# Swapping side chains on a nanobody designed against an XRE family regulator

The starting design was a nanobody (VHH) modelled against helices and loops of an XRE family transcriptional regulator from Haemophilus parahaemolyticus. All structures and binding effects here were computed, not measured.

Target sequence: MDNLKPNAKEFYNPSPEYISGLIAIIQNKTGFSLAKIDYMLGLSRGTLRNYMRDPQTDERYRPHPYTVQFTLEELIKNLQAEKSE

Starting design: QVQLQESGGGLVQAGGSLRLSCAASGNISGLISTGWYRQAPGKEREFVAGILRSGFTGYADSVKGRFTISRDNAKNTVYLQMNSLKPEDTAVYYCAVIISDEDDDDDLGLYWGQGTQVTVSS

Predicted starting complex, target first:
């Protein structure tokens, strides 16, 4: 129970570099476009791009919610399981 | 086109330090971030540390406080200082850049280096 996910209190990483890194890992493994990943998560086109903007210099920056972080982390795990088959 | 050259890997004892370098050449117009990633045998590639064009930095929780990312703009080079190394840090470390132009391209430019091996012995 202590390692149960999702758990925002324990695992949320609000860094735009972190979410950008998750997206880079997915793109490297799949070749999916950013729009494809937005669509898969049920997000409006351009949503993930805004999470990757510079929070100091770009007014379009939006912090990612933990739910998006968790979903991308689970997608990475599922992609490894699919490749094993 | 962007080329990345990593260096600085090697064998080190637990508790030791290494400094990785990632030198970029080619056109980095539209650079969003430069980052370090790692992949141990049989595991998923994972994010380690990143630096935005502005200099803002972020870290994976597992390395925070032990690793420091920095950049030398004159040399187009990004560094990863790794202190207090543990056997769990053993992996191939990859540098990558994420590039987009100003028009919100759906296809990010993603360029990876060849990787450099870091082995931490107990």
């Amino acid at each position: 129970m202590d390692n149960l996910k999702p758990n925002a209190k324990e695992f949320y990483n609000p860094s735009p570099e972190y979410i950008s890194g998750l997206i880079a890992i997915i793109q490297n493994k799949t070749g999916f476009s950013l729009a494809k990943i937005d669509y898969m998560l049920g997000l409006s086109r351009g949503t993930l791009r805004n999470y990757m903007r510079d929070p100091q210099t770009d007014e379009r920056y939006r912090p990612h919610p933990y739910t998006v972080q968790f979903t991308l982390e689970e997608l990475i795990k599922n992609l490894q399981a699919e490749k094993s088959e | 086109q962007v080329q990345l050259q990593e260096s600085g890997g090697g064998l080190v004892q637990a508790g030791g330090s290494l400094r990785l370098s990632c030198a970029a050449s080619g056109n980095i117009s539209g650079l969003i971030s430069t980052g370090w990633y790692r992949q141990a045998p049989g595991k998923e590639r994972e994010f380690v540390a990143g630096i935005l064009r502005s200099g803002f930095t972020g870290y994976a929780d597992s390395v925070k406080g032990r690793f420091t990312i920095s950049r030398d703009n004159a040399k187009n080079t990004v560094y990863l200082q790794m202190n207090s190394l543990k056997p769990e840090d053993t992996a191939v470390y990859y540098c990558a850049v994420i590039i987009s132009d100003e028009d919100d391209d759906d296809d990010l430019g993603l360029y990876w280096g060849q990787g450099t091996q870091v082995t931490v012995s107990s």

Numbering runs sequentially along each chain, not by an antibody scheme. The binder's framework residues Y37, F47 and W112 lay along the target helix spanning E17 to N28. CDR2 met target E17 and the D54 loop, while CDR3 combined hydrophobic packing with salt bridges to target R45 and R53.

## 1. L52M, S54V, I98Q and L108R

In CDR2, L52 had touched target E17 and D54, and S54 had hydrogen-bonded to D54. In CDR3, I98 and L108 had shared target M52. In this model, the four swaps left the binder far worse at binding. No reliable pose emerged, and no single swap could be blamed.

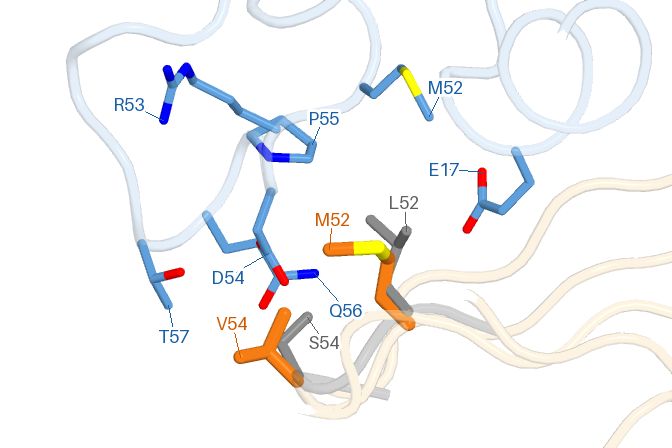
L52M and S54V overlaid on the earlier pose near target E17 and D54, with old side chains gray, new ones orange and target residues blue. Each close-up shows one of several predicted models, with close polar atoms joined by dashes; the description keeps to bonds found in a majority of the models.

## 2. S33L

Binder S33, in CDR1, had made no steady contact. Predicted binding after S33L deteriorated sharply. The leucine reached target E17, but framework Y37 and E44 lost packing, suggesting that the added bulk shifted how the binder sat.

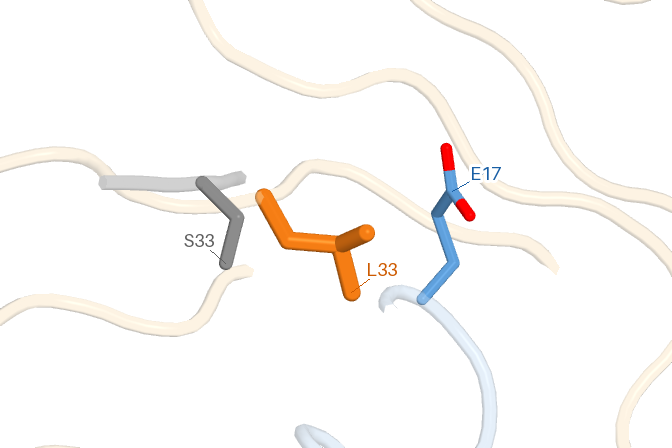
S33L beside target E17.

## 3. I98L

Binder I98 had rested against target S20, A24 and M52. The swap lowered predicted affinity. Leucine kept only S20, and binder L108 also lost target M52, so the altered branching may have disturbed neighbouring CDR3 packing.

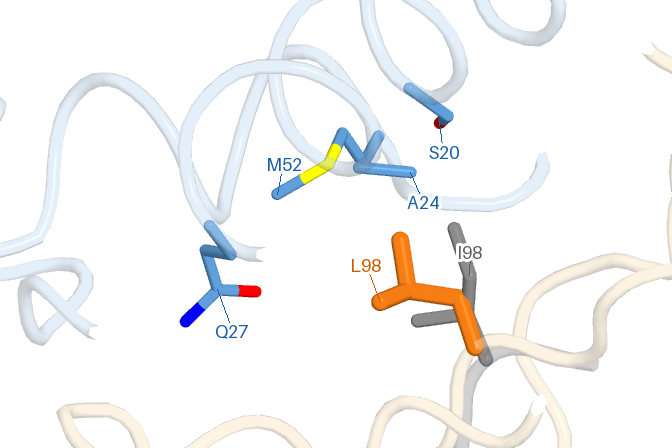
I98L with target S20, A24, Q27 and M52.

## 4. I51Q, S100R, L108R and L110Y

Binder I51 and S100 had grazed the target, L108 had touched target L34 and M52, and L110 had covered A24, Q27 and N28. This mutant was likely a large setback. Neither arginine formed a salt bridge, and binder W112 lost its hydrogen bond to target N28. Positive charge may have suited this arginine-rich surface poorly.

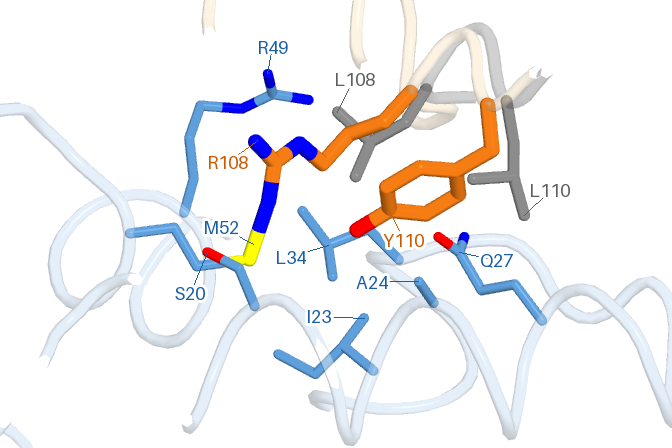
L110Y and L108R near target A24, Q27, R49 and M52.

## 5. I32L

In CDR1, I32 had brushed target R49 and M52. The I32L mutant's predicted engagement faded markedly. Leucine made no steady contact, while binder S100 gained a hydrogen bond to target R49. These small changes did not explain the drop.

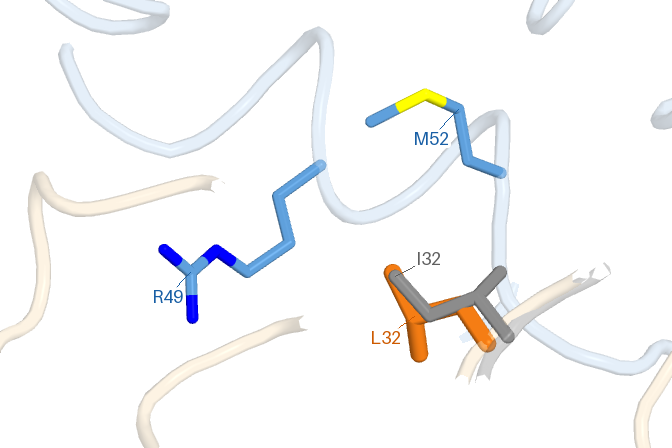
I32L with target R49 and M52.

## 6. G50R, I51H, G58H and L108S

In CDR2, G50 and I51 had skimmed target E17, and the G58 backbone had hydrogen-bonded to it. Binder L108 had contacted target L34 and M52. Against the best design so far, still the original, the mutant was predicted to be far worse. It had no dependable pose, perhaps because large residues replacing glycines crowded target E17.

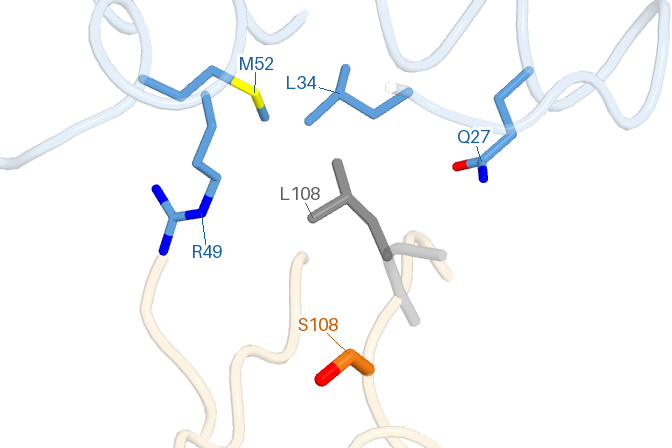
L108S overlaid on the earlier pose near target L34 and M52.

## 7. F56G

In CDR2, F56 had leaned on target P16, P55 and Q56. In this model, F56G left the binder better at binding, and it was carried forward. Glycine only grazed target E17, but binder S54 now packed against target Q56, and binder E102 formed a salt bridge with target R60. Removing the ring may have let the loops settle more favourably.

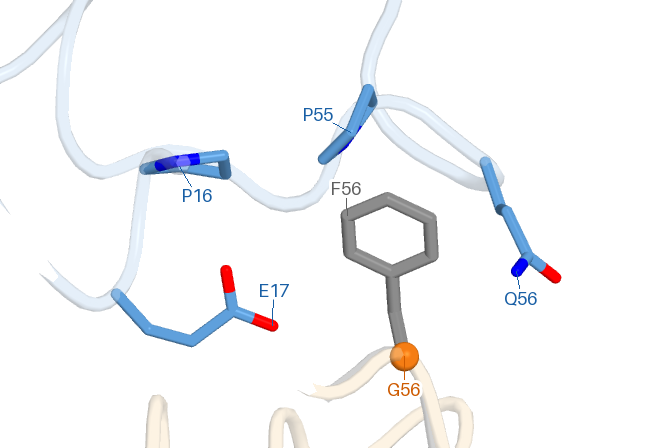
F56G with target P16, E17, P55 and Q56.

## 8. S33L

Binder S33 still had no steady partner. Predicted binding after S33L remained comparable, and the swap was not kept. Leucine now touched target E17 and S20, while two CDR3 backbone bonds to target R49 disappeared. The same swap had been costly before F56G, which apparently made it easier to accommodate.

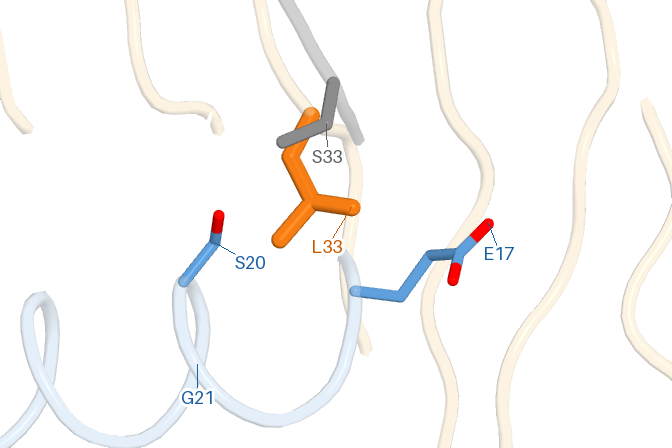
S33L with target E17, S20 and G21.

## 9. L110N

In CDR3, L110 had lain against target A24 and Q27. The swap raised predicted affinity and joined F56G in the best design so far. Asparagine hydrogen-bonded to target Q27, and framework R45 gained packing on target I25, though some other contacts were lost. An amide probably suited the polar glutamine better than leucine had.

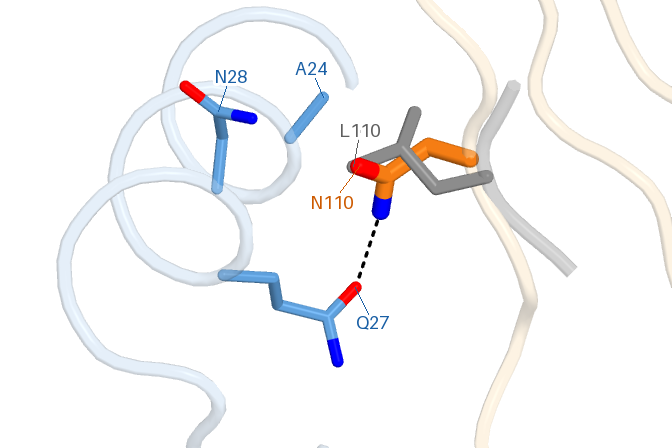
L110N with target A24, Q27 and N28.

## 10. S54L

Binder S54 had made backbone and side-chain hydrogen bonds to target D54 and touched Q56. S54L was likely a major setback. Leucine packed against target D54 and T57 but made neither bond, probably leaving a carboxylate covered without a polar partner.

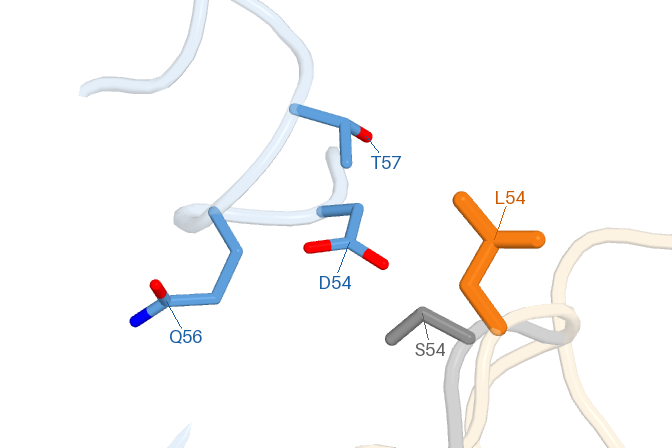
S54L with target D54, Q56 and T57.

## 11. L52S, G56S, I98T and S100D

Binder L52 had contacted target E17 and D54, and I98 had contacted target S20, A24 and M52. Binder G56 and S100 had made only glancing contacts. The mutant's predicted engagement faded. New bonds from S56 to target E17 and from D100 to target R49 apparently did not offset the losses, which included packing at positions 52 and 98 and binder T57's backbone bond to E17.

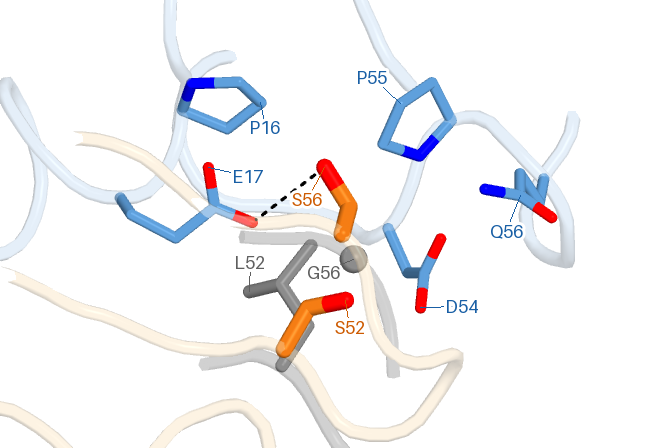
L52S and G56S near target E17, D54 and Q56.

## 12. S33L, T34I, I98T and L108N

In CDR1, S33 and T34 had lacked steady contacts. Binder I98 had touched target S20, A24 and M52, and L108 had touched target R49 and M52. Against the best design so far, the mutant was predicted to be better, and all four swaps were kept.

Binder L33 packed against target E17 and S20, and N108 hydrogen-bonded to target Q27 and R49, as did neighbouring D107. Binder T98 made little contact and I34 nothing steady. The new polar network plausibly helped, but no swap could be credited alone.

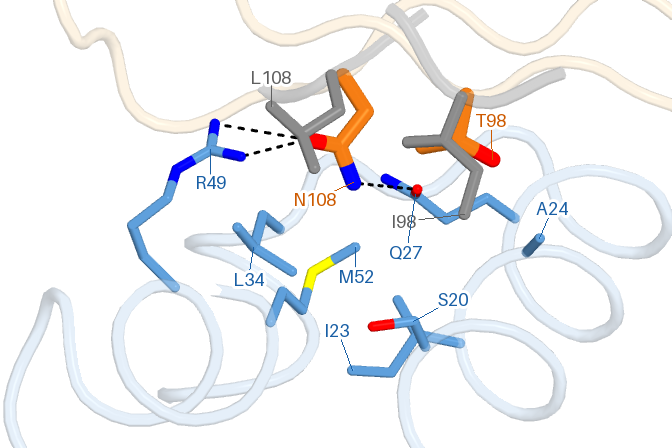
L108N and I98T near target A24, Q27, R49 and M52.

## 13. S54T

Binder S54 had by now hydrogen-bonded to both target D54 and Q56. In this model, S54T left the binder worse at binding. Threonine kept a hydrogen bond to D54 but lost the backbone bond and the hold on Q56, suggesting that even one extra methyl group upset the geometry.

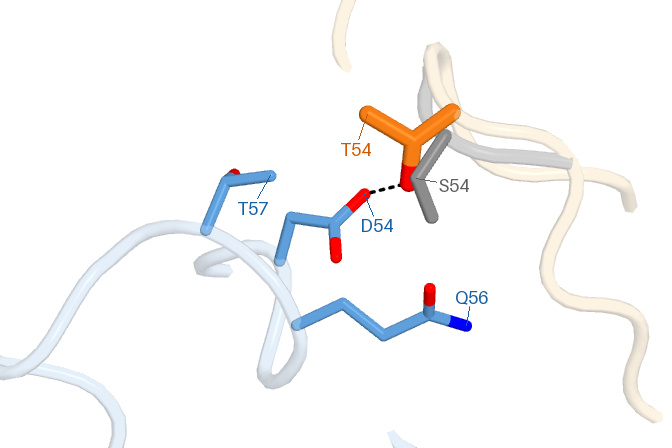
S54T with target D54, Q56 and T57.

## 14. S54N

Asparagine replaced the same serine that bridged target D54 and Q56. Predicted binding deteriorated. N54 bonded to D54 but not Q56, and binder N108 and W112 lost their bonds to target R49 and N28. Polarity alone was apparently not enough here.

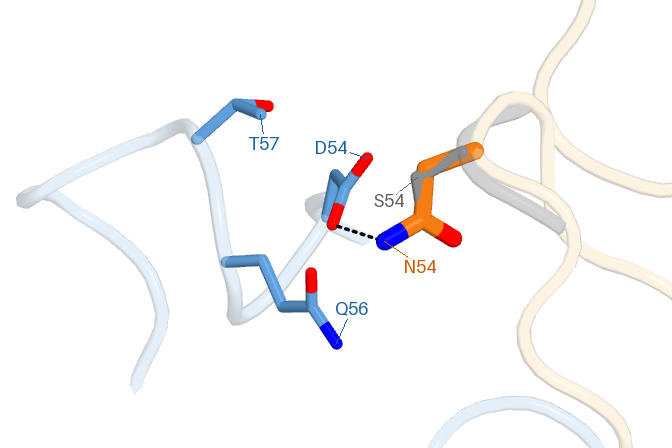
S54N with target D54, Q56 and T57.

## 15. L52F

Binder L52 had sat against target E17 and D54. The swap left predicted affinity about unchanged and was not kept. The ring additionally reached target P16 and P55, but binder S54 and D105 lost backbone hydrogen bonds, so gains and losses may have cancelled.

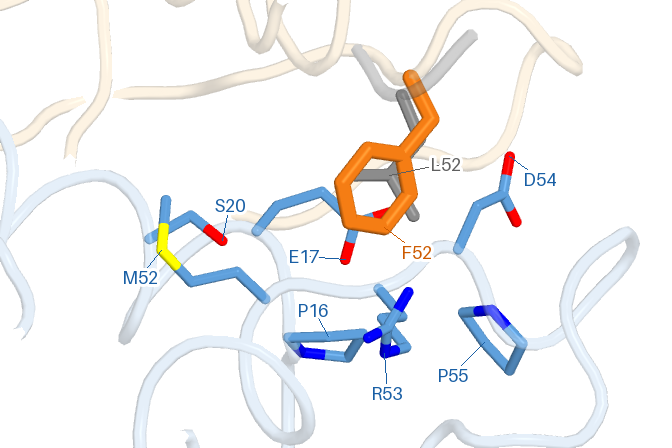
L52F near target P16, E17, D54 and P55.

## 16. G50P, S54D, Y59A and S100G

Binder G50 and S100 had brushed target E17 and R49, respectively. Binder S54 had bonded to target D54 and Q56, and Y59 had made a backbone bond to target N13. This mutant was likely a severe setback. It could not be placed confidently, leaving proline strain and charge repulsion as possibilities only.

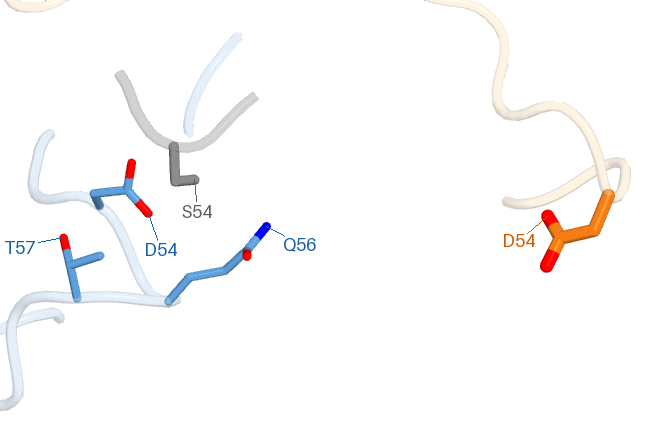
S54D overlaid on the earlier pose near target D54, Q56 and T57.

## 17. G50K

Binder G50 had only skimmed target E17. The G50K mutant's predicted engagement faded drastically, and no trustworthy pose remained. Although lysine can pair with glutamate, this position probably lacked room for a long side chain.

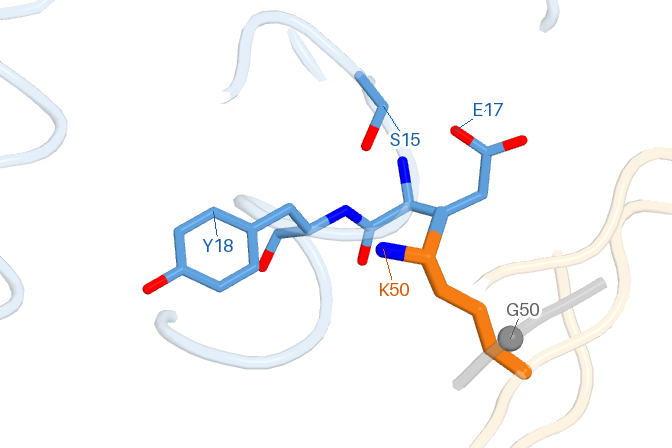
G50K with target S15, E17 and Y18.

## 18. S54D, D104F, D105Y and D107N

Binder S54 had held target D54 and Q56. In CDR3, D104 had formed salt bridges with target R53 and R60, D105 and D107 had backbone bonds to target R49, and D107 had also bonded to target Q27. Against the best design so far, the mutant was predicted to be far worse.

The pose changed, putting the new D54 near the like-charged target E17, and the swapped CDR3 residues largely lost contact. Removing acids from a basic patch while adding one near an acidic patch probably spoiled the charge match.

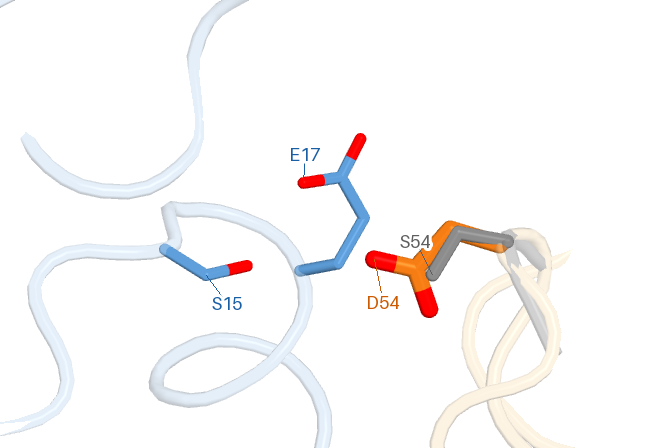
S54D near target S15 and E17, with the old binder overlaid on the new pose.

## 19. T57S

Binder T57, in CDR2, had made a backbone hydrogen bond to target E17. In this model, T57S left the binder no better or worse, and it was not kept. Serine retained the bond, which presumably did not need the methyl group.

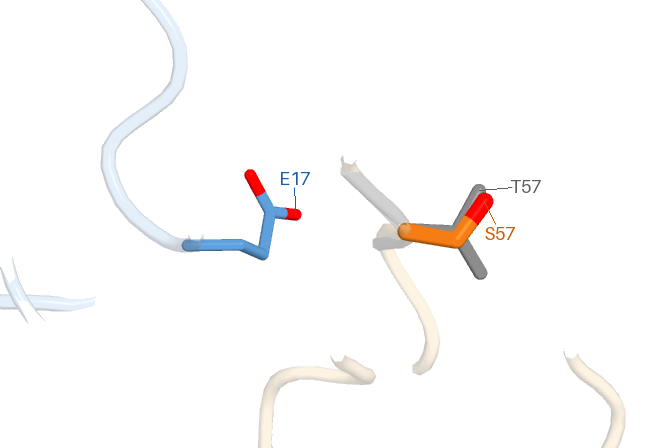
T57S beside target E17.

## The final design and what the target wants

The overall best was mutant 12, carrying S33L, T34I, F56G, I98T, L108N and L110N. It was predicted to be far better than the start, with a confidently modelled interface.

Final design: QVQLQESGGGLVQAGGSLRLSCAASGNISGLILIGWYRQAPGKEREFVAGILRSGGTGYADSVKGRFTISRDNAKNTVYLQMNSLKPEDTAVYYCAVTISDEDDDDDNGNYWGQGTQVTVSS

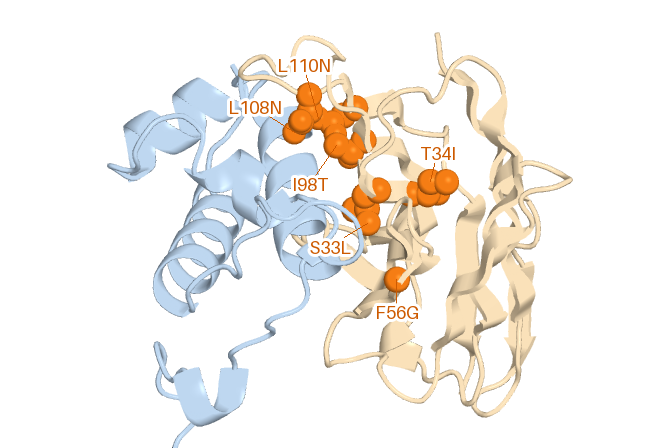
The final complex, with the target pale blue, the binder pale orange and side chains that differ from the start as orange spheres.

The predictions favoured a binder that laid aromatic Y37, F47 and W112 along the target's E17 to N28 helix and offered acidic D104 and D106 to target R53, R60 and R45. Near target Q27 and R49, they preferred hydrogen-bonding amides to leucines, shown by a single swap at binder position 110 and only within a group at 108.

In CDR2, they favoured small residues: glycine at 50 and 56, and serine at 54 to bond with target D54 and Q56. Binder position 52 accepted leucine or phenylalanine, and 57 accepted threonine or serine, while leucine at 33 was tolerated only after F56G.

The predictions argued against enlarging binder positions 50 or 54 and against trading isoleucine for leucine at 32 or 98. On the weaker evidence of combined swaps, they also disfavoured adding arginines to CDR3 or stripping away its acids.